Reading the interface between a minibinder and a phospholipase D-like protein

The surface this binder covers is a patch of loops, strand and helix that includes the target's C-terminal tail and mixes nonpolar side chains with charged ones. The target is a phospholipase D-like domain-containing protein from Pseudomonadota, and the binder is a helical miniprotein of 83 residues. All structures and binding effects described here are computed, and none is measured.

Target sequence: MSFKTDNGGFKFKCEDAKMSYNASTWSTRLSQLAKTKGRVSILTSELPDPVYVLEVLSKRPRDIYIVTHVNARAAAEHIKAALPEVRIALHHDLGAKVLMVAPETVWIMSSDFGEKKHRIDSGVGFQSPEIYEQTVSELFERAWREALEIF

Starting binder: GNKGLREALKLLQSIHEDVKKMKNLKDAKKQRKKVSELKERFLDAVEEGGDPDDKEFKEIFEKAVKLSRKVEKGIKKFEKENS

At the start, the binder's second helix lies across target V70, R73, L90 and L148. Its third helix meets target V70, H91, H92 and the stretch from W144 to L148. Each variant is made from the current lead, the best design so far, and is judged against it.

Problem: What happens with V35L in the binder's second helix and K58L in its third?

Solution: The pair is expected to help, and this variant becomes the current lead. Binder position 35 makes no lasting target contact with either side chain. At 58, leucine rests against target H92 as lysine does, but without the charge, while binder K39 gains contact with target F151. Neither swap can be credited separately.

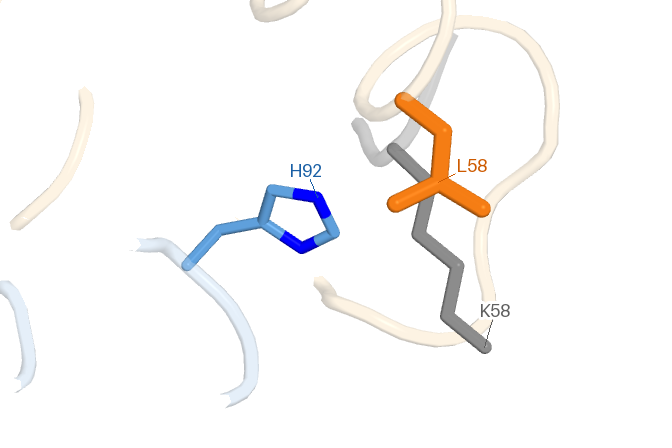
K58L beside target H92, with the old side chain in gray, the new one in orange and the target in blue. These views use one predicted model apiece and draw its polar contacts as dashes; some don't hold up in repeat predictions, and the text doesn't count them.

Problem: How do E40D and L43F, both in the second helix, fare?

Solution: They are expected to hurt badly. In the current lead, binder E40 has a backbone hydrogen bond with target R73, and binder L43 nestles among target R73, L90 and L148. The variant cannot be placed reliably on the target, so crowding by the larger phenylalanine is only an inference.

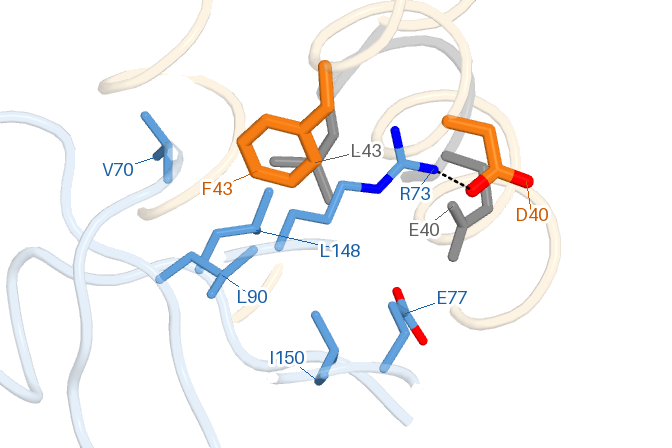
L43F and E40D with target V70, R73, E77, L90, L148 and I150.

Problem: What about E40F together with F57W and R69K in the third helix?

Solution: This set is expected to hurt severely, and no dependable complex emerges. It alters the binder residues facing target R73, target H92, and target W144 and R145, respectively. Two side chains grow and the third loses its guanidinium group, but the blame cannot be divided.

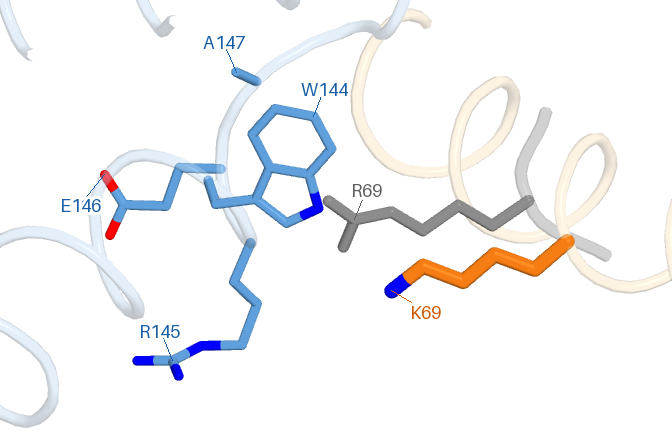
R69K, overlaid on the earlier design's pose, with target W144, R145, E146 and A147.

Problem: Does moving a side-chain branch, with L58I, matter?

Solution: It is expected to make little difference, so the current lead keeps L58. Isoleucine leans on target H92 just as leucine does, suggesting that either shape serves. Elsewhere, binder F61 picks up target H91, while binder E72 comes near the like-charged target E149.

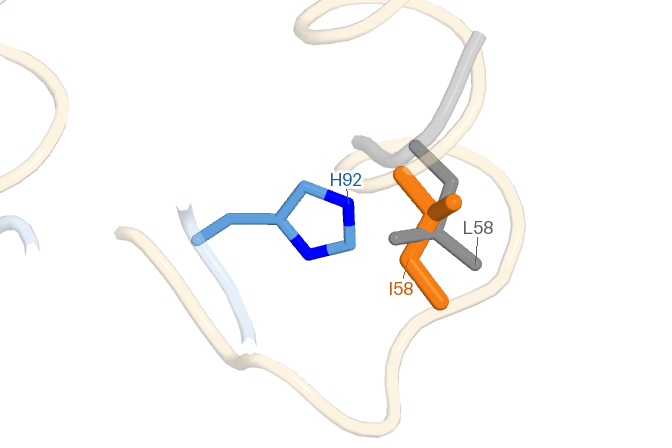
L58I next to target H92.

Problem: What follows from putting two aromatics, K39W and E40Y, on the second helix?

Solution: Predicted binding suffers greatly. Binder K39 had lain along target L148 and F151 and hydrogen bonded to the backbone of target E149, with binder E40 beside target R73. The rings may be too bulky here, though the variant's placement is too uncertain to show it.

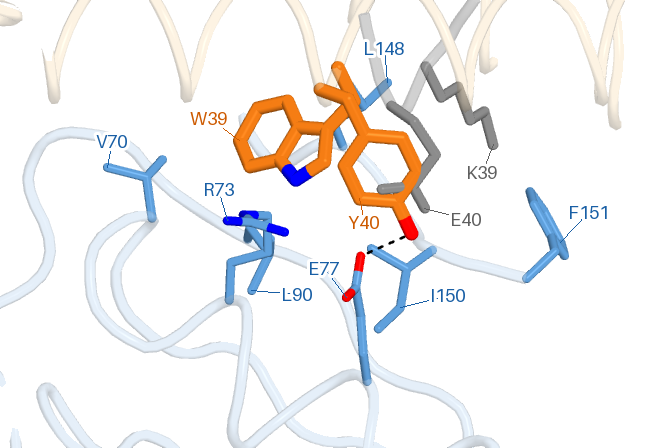
K39W and E40Y among target residues including R73, E77, L148 and F151.

Problem: What does F61S do in the middle of the third helix?

Solution: This one swap is expected to hurt a great deal, and it leaves no trustworthy binding arrangement. The phenylalanine ring covers target V70 and H92 in the current lead. Small, polar serine probably cannot replace that nonpolar surface.

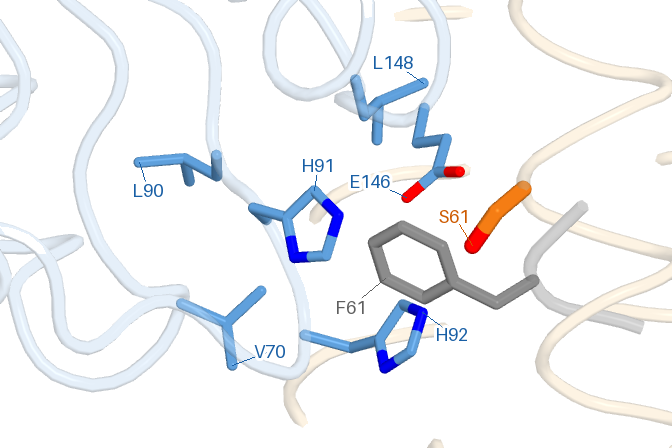
F61S, overlaid on the earlier design's pose, with target V70, L90, H91, H92, E146 and L148.

Problem: Where do E40M, L43V and the loop swap P52N take the design?

Solution: Together they are expected to hurt. Binder N52 forms hydrogen bonds with target H92 and D93, where proline only grazed H92, and binder M40 lies against target R73. However, binder V43 reaches target V70 and R73 while giving up L90 and L148, and binder K39, L58 and F61 each lose some packing. The new polar bonds apparently do not repay those losses.

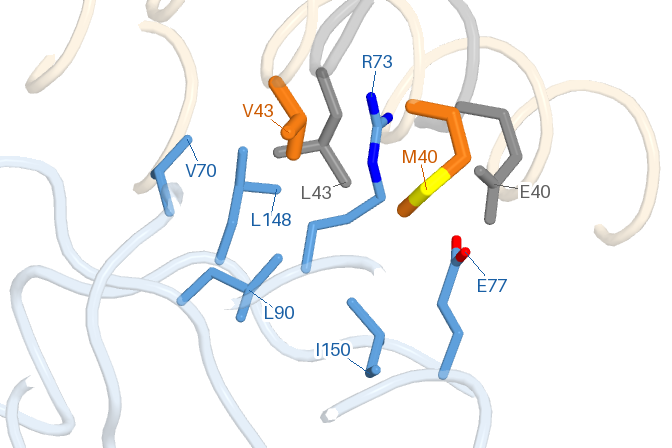
L43V and E40M with target V70, R73, E77, L90, L148 and I150.

Problem: What is the effect of S36K in the second helix?

Solution: It is expected to help, and K36 joins the current lead. Serine has no persistent partner on the target, whereas lysine reaches target F151. The likely benefit is that lysine's long hydrocarbon stem can lie against an aromatic ring while its charged tip stays in water.

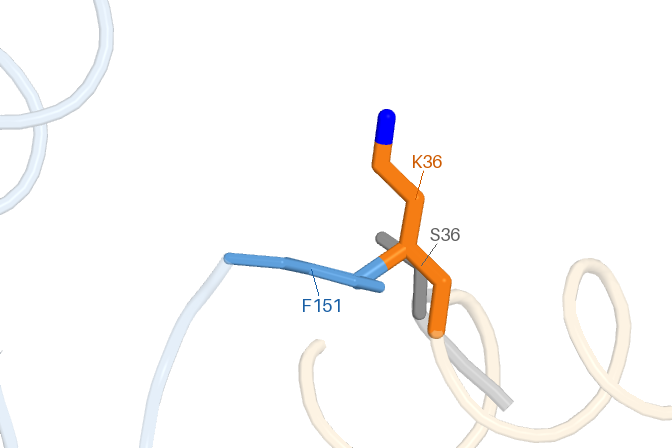
S36K beside target F151.

Problem: How does the third helix respond to R69W?

Solution: No real change in binding is expected, and R69 stays. Arginine hydrogen bonds to the backbone of target W144, R145 and A147, while tryptophan merely brushes target R145. The contacts do not explain why losing those bonds costs so little.

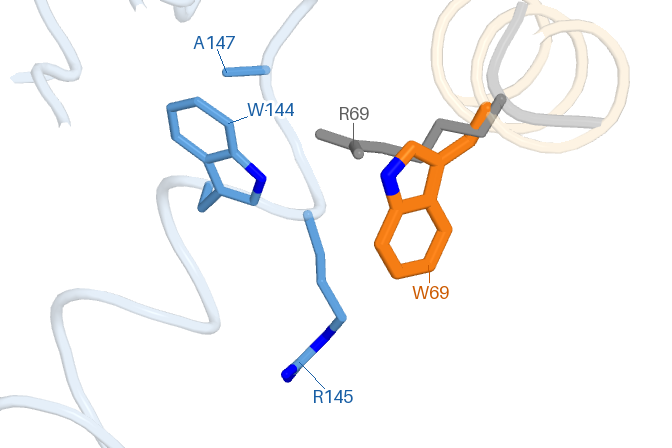
R69W with target W144, R145 and A147.

Problem: What comes of pairing K39I with L43A?

Solution: The pairing is expected to hurt heavily. Binder I39 meets target R73, L148 and I150, but alanine at 43 gives up leucine's packing and only skims target V70 and N71. Binder D44 and E47 lose their salt bridges to target R73, and binder V46 leaves target V70. Removing leucine's bulk may let the helix shift.

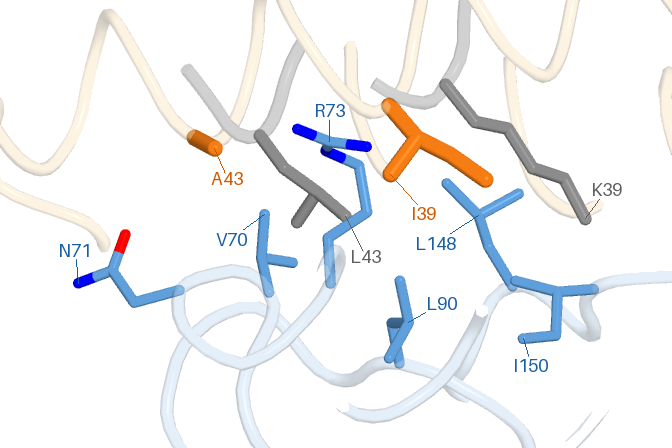
K39I and L43A, with the old binder overlaid on the new pose, near target V70, N71, R73, L90, L148 and I150.

Problem: What if the second helix takes E40V, F42Y and L43F at once?

Solution: Expect this to hurt greatly. Binder positions 40 and 42 stay marginal, and F43 keeps leucine's partners while adding target I150. Despite gains at binder P52 and F61, binder V46 loses target V70, binder F57 loses target H92, and binder R69 loses its bond to target W144. A larger residue may add local contact yet unsettle the wider fit.

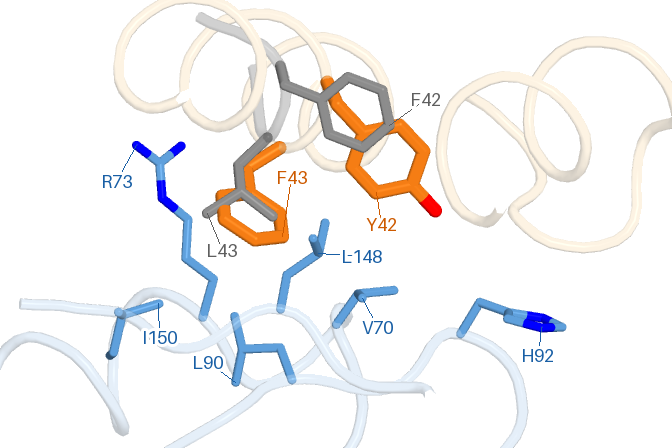
L43F and F42Y with target V70, R73, L90, H92, L148 and I150.

Problem: How does A64L, in the third helix, turn out?

Solution: It is expected to hurt sharply. Leucine presses on target L148, which alanine hardly reaches, and binder F61 also gains that partner. Yet binder K36 leaves target F151, binder V46 leaves target V70, and binder R69 loses its bond to target W144. The added bulk plausibly acts as a wedge.

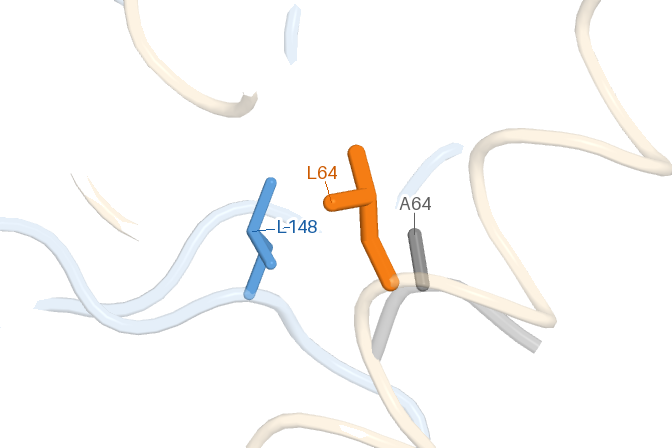
A64L next to target L148.

Problem: What should we expect from K36W?

Solution: Predicted binding falls steeply. Lysine's contact with target F151 might suggest room for ring stacking, but the tryptophan variant finds no convincing position on the target. Perhaps this spot suits a slender, flexible chain better than a broad, rigid one.

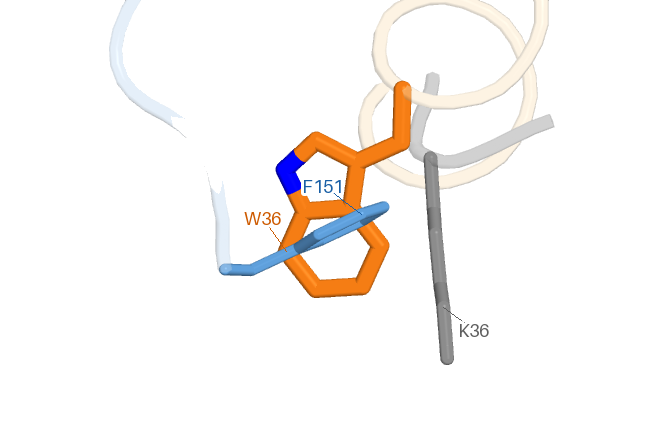
K36W, overlaid on the earlier design's pose, beside target F151.

Problem: And what does E40W do by itself?

Solution: This swap is expected to hurt. Glutamate only grazes target R73, and the tryptophan variant makes a backbone hydrogen bond with it, so the contacts offer no clear explanation. Removing a negative charge near that arginine is one possible cost.

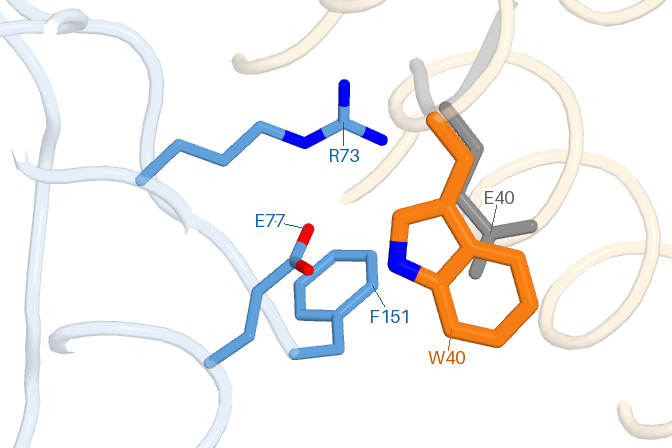
E40W with target R73, E77 and F151.

Problem: How do K39Q, E40D and F61W work out across the two helices?

Solution: The trio is expected to help, and all three pass into the current lead. Binder W61 retains target V70, H91 and H92, adds L90 and L148, and hydrogen bonds to the backbone of target E146. Binder D40 forms a salt bridge and a backbone hydrogen bond with target R73, though it sits near the like-charged target E77. Binder Q39 keeps only glancing contacts, and binder V46 loses target V70. The broad indole and the salt bridge plausibly outweigh these costs, but neither is tested alone.

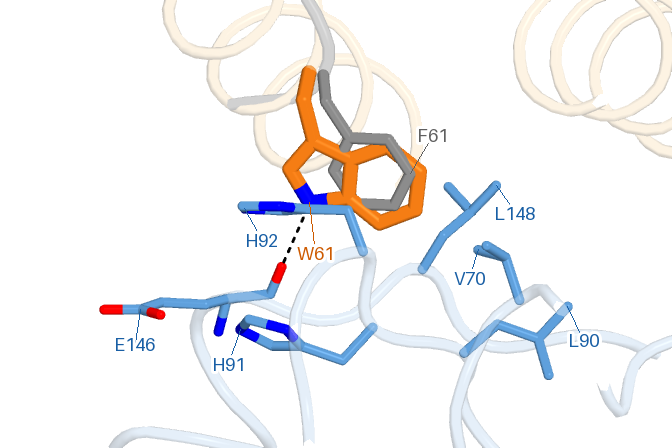
F61W among target V70, L90, H91, H92, E146 and L148.

Problem: What happens when the new glutamine is exchanged in Q39I?

Solution: Isoleucine is expected to help, and the current lead adopts it. Where glutamine skims target L148, E149 and F151, isoleucine settles against L148 and F151, and binder F42 also closes on target L148. A nonpolar side chain seems to suit these nonpolar partners. This hints that L43A drove the earlier loss alongside K39I, although the surrounding residues differed.

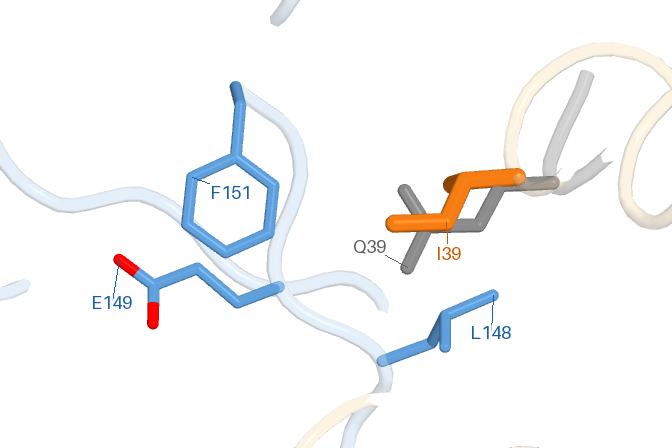
Q39I with target L148, E149 and F151.

Problem: What do W61N and V65G do on the third helix?

Solution: They are expected to hurt by a wide margin. Asparagine trades tryptophan's extensive packing for a hydrogen bond to target H92. Valine had rested on target E146, A147 and L148, while glycine scarcely reaches the latter two and generally destabilizes helices. Binder I39 also loses target F151, and binder R69 loses target R145.

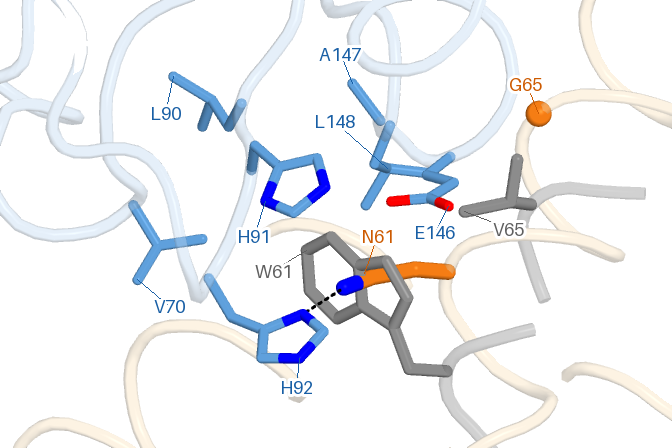
W61N and V65G with target V70, L90, H91, H92, E146, A147 and L148.

Problem: How does D18E in the first helix combine with I39L and R69K?

Solution: Conservative as they look, these swaps are expected to hurt severely. Binder position 18 has no lasting target contact either way. Binder L39 keeps target L148 but exchanges F151 for R73, and binder K69 touches target R145 without arginine's backbone bonds. Binder D40 loses its backbone bond with target R73, and binder F42 leaves target L148. Since R69W shed the same bonds harmlessly, the altered branching at 39 is a reasonable but unproven suspect.

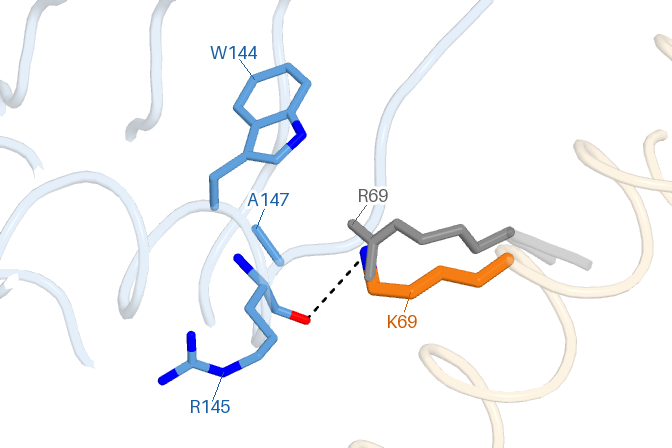
R69K with target W144, R145 and A147.

The best design overall is the Q39I variant, which is predicted to bind far better than the start. Relative to the starting binder, it carries V35L, S36K, K39I, E40D, K58L and F61W.

Final binder: GNKGLREALKLLQSIHEDVKKMKNLKDAKKQRKKLKELIDRFLDAVEEGGDPDDKEFLEIWEKAVKLSRKVEKGIKKFEKENS

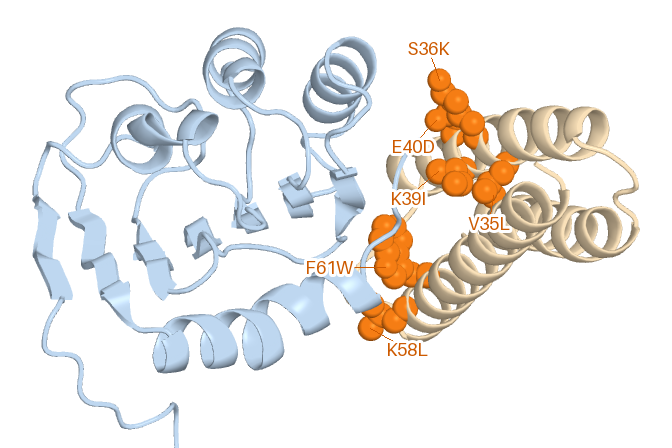
The whole final complex, with the target in pale blue, the binder in pale orange and the side chains that differ from the start as orange spheres.

What, then, does this target want? The predictions favor a nonpolar center built from binder positions 43, 61 and 65. A large aromatic at 61, tryptophan in the best design, spans target V70, L90, H91, H92 and L148. Leucine at 43 fits among target R73, L90 and L148, and valine at 65 covers target E146 to L148. Every variant replacing binder L43 fares worse, though each also carries other swaps.

Around that center, the predictions favor isoleucine at binder 39 against target L148 and F151, and lysine at binder 36 beside target F151. In the best design, acidic residues at binder 40, 44 and 47 pair with target R73, while binder F57 and L58 cover target H92, with isoleucine serving about as well at 58. Arginine at binder 69 bonds to the target's backbone but appears replaceable, at least by tryptophan.

On the binder, the predictions argue against small polar residues at 61, tryptophan at 36, bulky uncharged residues at 40, and enlarging the alanine at 64 to leucine. They favor side chains sized to reach the target without displacing the contacts around them.